# A minibinder for a Pallidibacillus monooxygenase

The target, an antibiotic biosynthesis monooxygenase from Pallidibacillus, possibly one domain of it: MTYAFITTGTKDFMLTLLKKFSTENLKFLRHRDHALLYHETTKKTIFQAPRRYEIIEKTGEFPDKGLAVLHYIPVVDEFRPVFEYRMKNRPKHLNTTPGFLTSRTLRPLQSNTYLIITCWENRLHYESSKITDKIMESLGEEKSIEINQVKMYAGPSYIREYTIGIKDDTEEA

The starting minibinder, 73 residues long: MLTVEKLKFYNDYGNKRELDIYKYENGDLVKLTVNAKLYDDDGLADRIIWYAIGDKDVVKKYLKEIIEEVKSR

Structure prediction before any mutation:
Amino acid sequence: MTYAFITTGTKDFMLTLLKKFSTENLKFLRHRDHALLYHETTKKTIFQAPRRYEIIEKTGEFPDKGLAVLHYIPVVDEFRPVFEYRMKNRPKHLNTTPGFLTSRTLRPLQSNTYLIITCWENRLHYESSKITDKIMESLGEEKSIEINQVKMYAGPSYIREYTIGIKDDTEEA
Amino acid sequence: MLTVEKLKFYNDYGNKRELDIYKYENGDLVKLTVNAKLYDDDGLADRIIWYAIGDKDVVKKYLKEIIEEVKSR
């Protein structure tokens, strides 16, 4: 069983942690002065107080550079099986989408919020894919939203975008 | 039915906030999309997109919470 552990903080502090645990396969996701460390492992977490997830679907290898798009979806506990069934059976056109690299669906172990991660070569490919709209369509069904679907979510979902890696394109001027 | 609202304001620290608010109504249910730009002191923006589905009262509550969060950030 493969887990994903996430910790967040300032960019400088996350860089300190990245160096401290340099033998672990940690992915560094950054945005301005903030960063997120992402760790896939079958072992116990190395983080003090991480967000904890089980990986329930994955496609591709998690890259060392590019754009990571994190889609947080709070789901009411009673409807987790329905949500997971729909995510499992959603159309999977990502393998043919230009610039697509990676997908992860993460089940929360401590909270009610699922995390869908997609990784892209760049922002233009991500934006052209319309992936967010496609995910929301598969979760809400196109034109008919039943009362049970309205109760499936414990709140609004949201997206955060990160640049993957400790080096951006600084050396390529 | 689609309604679009645009809000521009400053957060508690004087930084610009721009929200594009989309509401798609289908019978008793509303699909809400909020596309936000949260500018910092250097004029660079974080982009956050919120989605919600619910009846009118649920969506109204969520929109209010989103605006409060954006204002406090």

The binder's fourth strand pairs with a target strand, Ile49 and Tyr51 hydrogen-bonding through their backbones to the target's Ile159 and Ser157. Nearby, the binder's helix covers the target's Gly155 and Pro156, and its Asp46 forms a salt bridge with the target's Arg160.

Every structure and binding effect described here is computed, not measured. Mutations are always in the binder, and each variant is built on and compared with the incumbent, the best design so far.

## Methionine in place of Ile53, phenylalanine in place of Tyr62

Ile53 only grazes the target's Gly140 and Val150, while Tyr62 rests on its Gly155 and Pro156. With methionine and phenylalanine in their places, predicted affinity decreases. The model cannot dock this variant reliably, and either the longer side chain or the lost hydroxyl could be responsible.

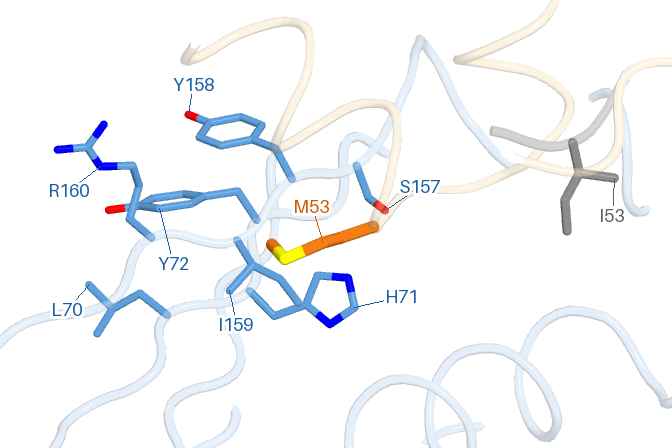
Methionine in place of Ile53, with the variant overlaid on the earlier pose near target Ser157 to Arg160; the old side chain is gray, the new one orange and the target's residues blue. Throughout, dashed lines are the polar contacts of just the one model drawn; the text goes by what most predictions agree on, which may be fewer bonds.

## Phenylalanine in place of Ile48, alanine in place of Tyr51

Ile48 lies against the target's Arg160, and Tyr51 reaches its Thr132, Met136 and Ile159. The variant with phenylalanine at 48 and alanine at 51 is less likely to bind, by the model, and has no dependable pose. Alanine probably leaves a hydrophobic patch uncovered, though phenylalanine may also contribute.

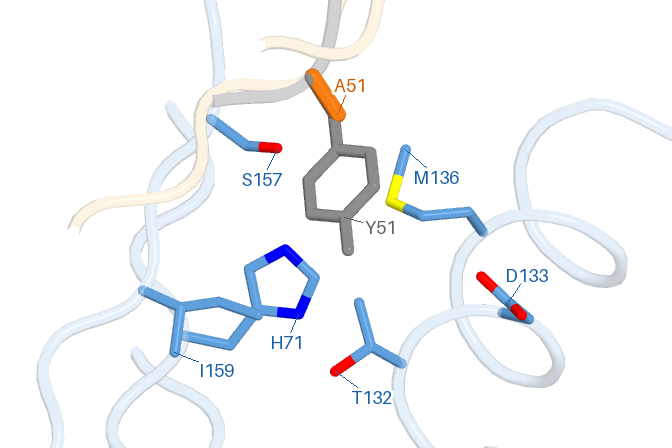
Alanine in place of Tyr51, overlaid on the earlier pose near target Thr132, Met136 and Ile159.

## Isoleucine in place of Tyr51

Isoleucine alone replaces the ring that touches the target's Thr132, Met136 and Ile159. Predicted affinity is about the same, so the incumbent stays. Ile51 keeps the pairing with target Ser157 and the contact with Ile159. Elsewhere, the binder's Lys31 gains a salt bridge to target Asp133, and its Leu29 and Ile53 meet target Glu146 and Gln149, perhaps offsetting the lost ring.

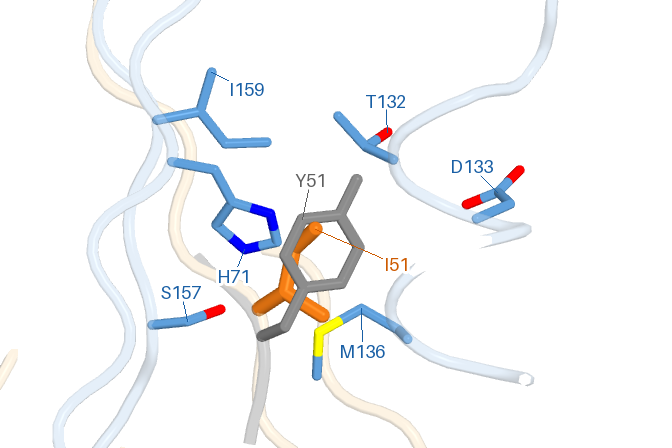
Isoleucine in place of Tyr51, with target Met136, Ser157 and Ile159.

## Phenylalanine in place of Ile53

Ile53, in marginal contact with the target's Gly140 and Val150, becomes phenylalanine. Predicted affinity decreases, and the binder's placement becomes uncertain. This single mutation suggests that extra hydrophobic bulk is a poor match for the spot.

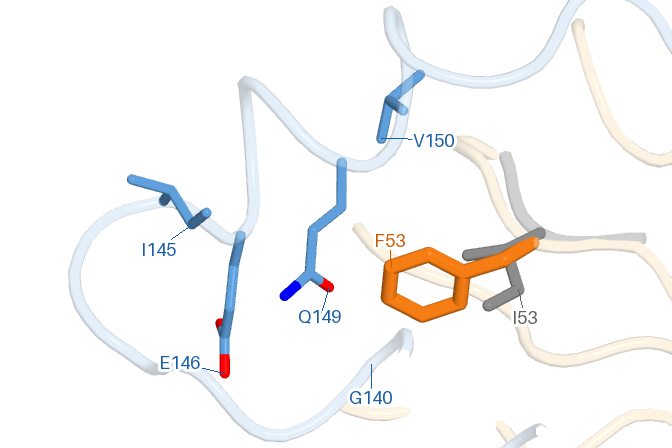
Phenylalanine in place of Ile53, near target Gly140, Ile145 and Val150.

## Proline in place of Arg47, tyrosine in place of Trp50, isoleucine in place of Tyr51

Arg47 sits near the like-charged target Arg123, Trp50 covers target Pro156 and Tyr158, and Tyr51 fills the patch by target Met136. With proline, tyrosine and isoleucine, respectively, the model rates binding less likely and finds no convincing complex. Isoleucine is tolerated alone, and proline, which lacks a backbone NH and often distorts strands, is a plausible but unproven cause.

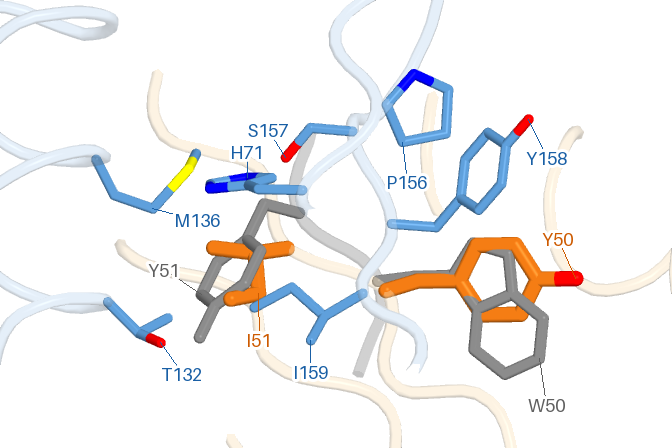
Isoleucine in place of Tyr51 and tyrosine in place of Trp50, with target Met136 and Pro156 to Ile159.

## Glutamine in place of Trp50, methionine in place of Tyr51

These neighboring rings touch the target's Pro156 and Tyr158 on one face of the strand, and its Thr132, Met136 and Ile159 on the other. Glutamine at 50 and methionine at 51 together lower predicted affinity, leaving no trustworthy pose. Two flexible side chains may support the strand pairing less well than the rings.

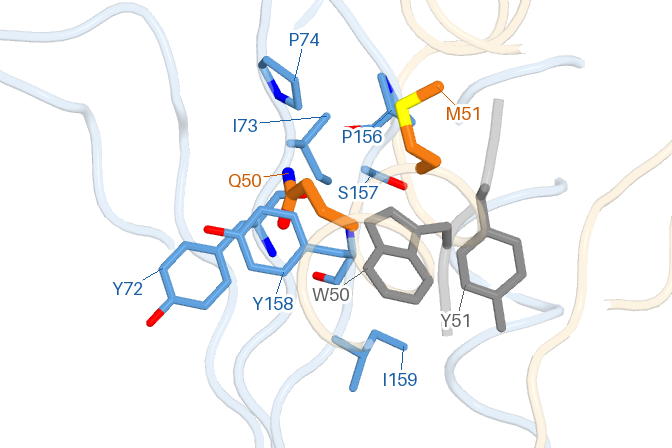
Glutamine in place of Trp50 and methionine in place of Tyr51, overlaid on the earlier pose near target Pro156 to Ile159.

## Aspartate in place of Leu44, tyrosine in place of Trp50, tryptophan in place of Val58

Leu44 leans on the target's Arg32, Trp50 covers its Pro156 and Tyr158, and Val58 has no lasting target contact. Given aspartate, tyrosine and tryptophan at these positions, the binder is less likely to bind, by the model. Its pose is unresolved. Tryptophan might crowd the helix, but no contacts are available to test that idea.

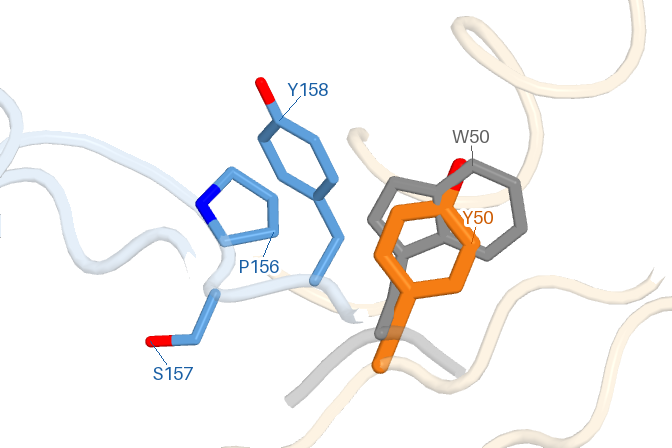
Tyrosine in place of Trp50, with target Pro156, Ser157 and Tyr158.

## Tyrosine in place of Trp50

Here tyrosine alone replaces the tryptophan over the target's Pro156 and Tyr158. Predicted affinity hardly moves, and the incumbent remains. Tyr50 loses the proline contact but keeps the one with Tyr158, so a smaller aromatic ring appears sufficient. By itself, this mutation therefore does not explain the earlier losses in variants containing it.

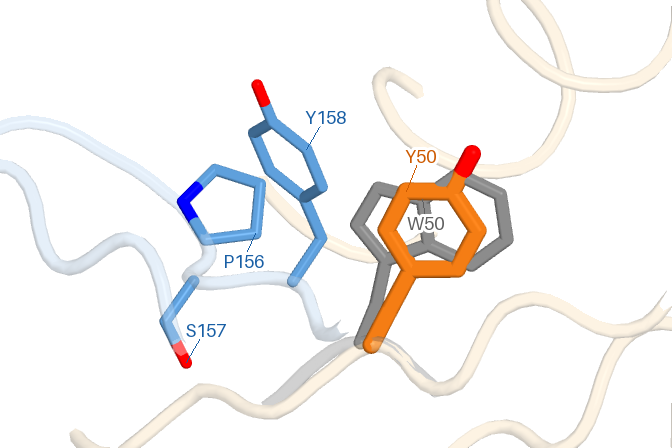
Tyrosine as the sole mutation, in place of Trp50, beside target Pro156 and Tyr158.

## Threonine in place of Ile49, tyrosine in place of Trp50, tryptophan in place of Tyr62

Ile49 pairs with the target's Ile159, Trp50 covers its Pro156 and Tyr158, and Tyr62 rests on its Gly155 and Pro156. With threonine, tyrosine and tryptophan, respectively, predicted affinity increases, and all three pass into a new incumbent.

Thr49, β-branched and suited to a strand like isoleucine, preserves the backbone pairing, and Tyr50 stays on target Tyr158. Trp62 retains the old contacts and also reaches target Tyr153. Broader coverage of this loop is a likely reason for the gain, although tryptophan is not tested alone.

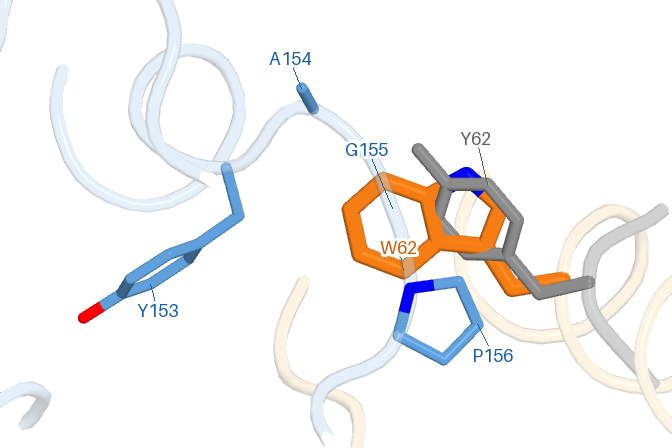
Tryptophan in place of Tyr62, against target Tyr153 to Pro156.

## Phenylalanine in place of Tyr50, threonine in place of Tyr51

Tyr50 contacts the target's Tyr158, and Tyr51 its Thr132, Met136 and Ile159. Phenylalanine at 50 with threonine at 51 makes binding less likely in the model. Phe50 keeps its partner. Thr51 hydrogen-bonds to target Ser157 but gives up the ring's packing, although the binder's Thr49 now touches target Ile159. A small polar side chain probably serves this patch poorly.

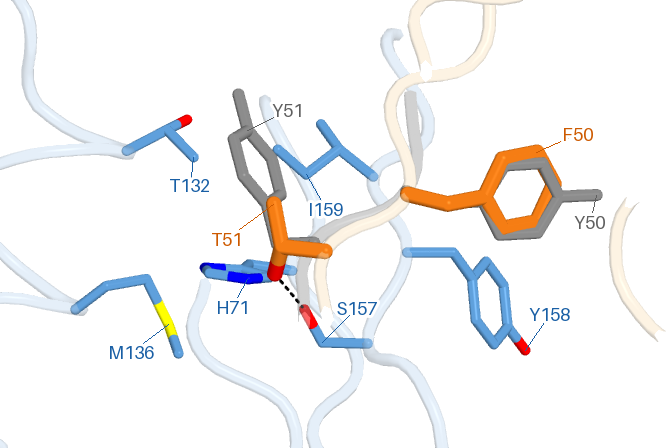
Threonine in place of Tyr51 and phenylalanine in place of Tyr50, with target Met136, Ser157 and Tyr158.

## Isoleucine in place of Lys31, methionine in place of Arg47

Lys31 brushes the target's Glu137, and Arg47 lies close to its Arg123. When they become isoleucine and methionine, predicted affinity decreases sharply and no credible pose remains. Removing an apparent repulsion is evidently not enough. Lysine may be useful beside the acidic target helix, but the two effects cannot be separated.

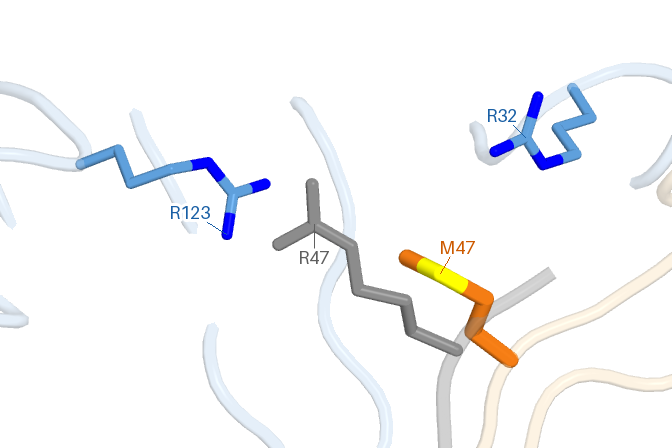
Methionine in place of Arg47, near target Arg32 and Arg123.

## Serine in place of Asp40

Asp40, which forms a salt bridge with the target's Arg32, becomes serine. The variant is about as likely to bind, by the model, and is not kept. Ser40 hydrogen-bonds to the same arginine while the binder's Asp42 takes over the salt bridge, which probably compensates.

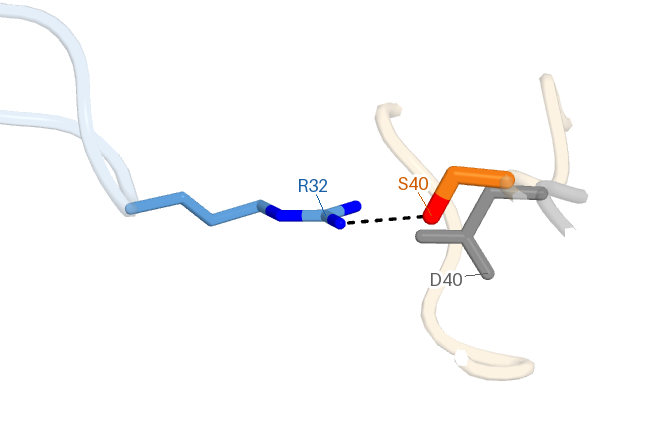
Serine in place of Asp40, beside target Arg32.

## Leucine in place of Arg73

Leucine replaces the terminal arginine, whose charge lies near the target's Arg160. Predicted affinity is essentially unchanged, so arginine stays. Leu73 makes no persistent target contact, and repulsion at a mobile chain end presumably costs little.

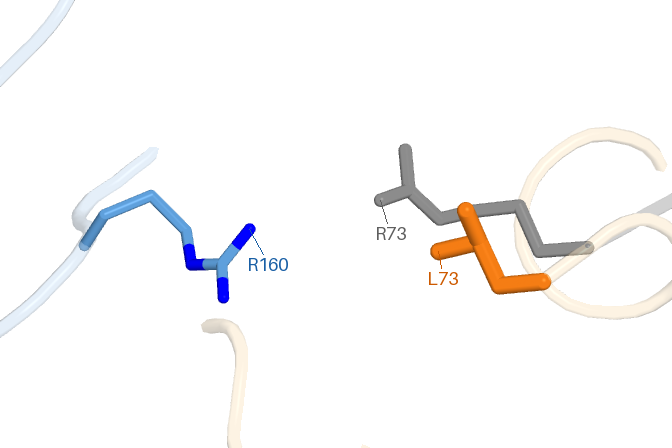
Leucine in place of Arg73, near target Arg160.

## Isoleucine in place of Tyr51, beside Thr49 and Tyr50

Isoleucine again replaces the ring touching the target's Thr132, Met136 and Ile159, now in the incumbent carrying Thr49, Tyr50 and Trp62. Predicted affinity increases, and this variant becomes the incumbent.

Ile51 contacts target Met136 and keeps its backbone bonds to Ser157, while the binder's Thr49 and Ile53 settle against target Ile159 and Val150. A compact hydrophobic residue may let the strand seat better. The same mutation is neutral in the starting design, so its value depends on the surrounding sequence.

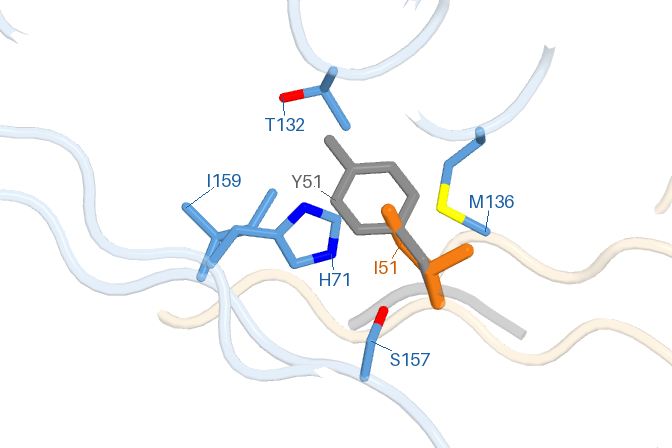
Isoleucine in place of Tyr51, with target Thr132, Met136 and Ile159.

## Aspartate in place of Leu44, lysine in place of Ile53

Leu44 makes a backbone hydrogen bond to the target's Arg32, and Ile53 now touches its Val150 and Tyr153. With aspartate at 44 and lysine at 53, predicted affinity increases greatly, and both mutations are kept.

Asp44 only skims target Arg32. Lys53 lies along target Met136 and Glu141, forms a salt bridge with Glu141, and bonds backbone to backbone with Glu142. The binder's Asp55 also engages target Glu142 and Lys143, while its Leu29 shifts from target Val150 to Glu141. The Thr49 side chain loses its contact with target Ile159, and Ile51 loses some hydrogen bonding to target Ser157.

Lysine probably drives the gain, since it offers this acidic loop a charge that methionine and phenylalanine lack. Those were tried in the starting design, however, and lysine is not tested without Asp44.

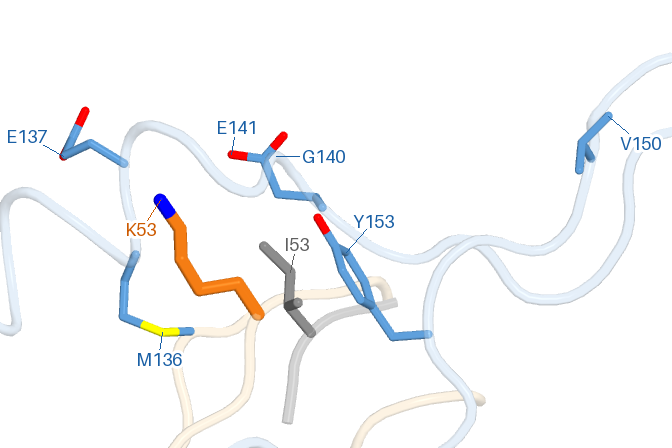
Lysine in place of Ile53, with target Met136, Glu137 and Glu141.

## What the target wants from a binder

The best design overall carries Asp44, Thr49, Tyr50, Ile51, Lys53 and Trp62. Its modelled interface is confident, and it is far more likely to bind than the starting design, by the model.

Its sequence: MLTVEKLKFYNDYGNKRELDIYKYENGDLVKLTVNAKLYDDDGDADRITYIAKGDKDVVKKWLKEIIEEVKSR

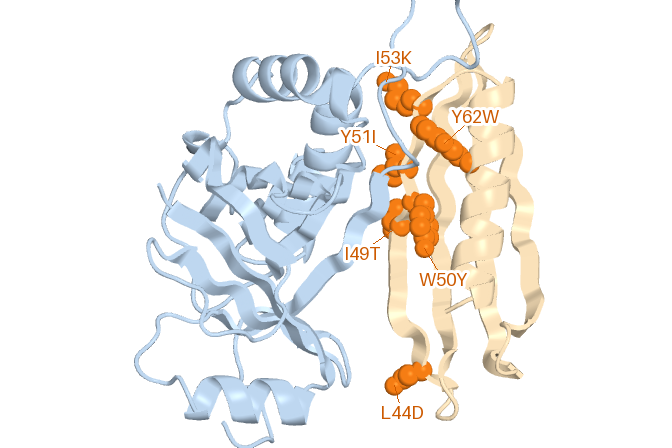
The final complex, with the target pale blue, the binder pale orange and side chains that differ from the start as orange spheres.

The predictions favor a strand whose positions 49 and 51 pair with the target's Ile159 and Ser157. They favor an aromatic residue at 50 against target Tyr158, isoleucine at 51 against target Met136, and a broad ring at 62 over the target's Tyr153, Gly155 and Pro156.

Around this core, the favored design matches charges: its Lys53 meets target Glu141, its Lys31 meets target Asp133, and its Asp46 meets target Arg160. Its Asp55 and Val58 hold the target loop from Glu142 to Ser144. Positions 40 and 73 tolerate the substitutions tried.

The predictions argue against phenylalanine at 53. On weaker evidence, from combined mutations, they also discourage alanine or threonine at 51, glutamine at 50, proline within the pairing strand, and replacing Lys31 and Arg47 together with hydrophobic residues.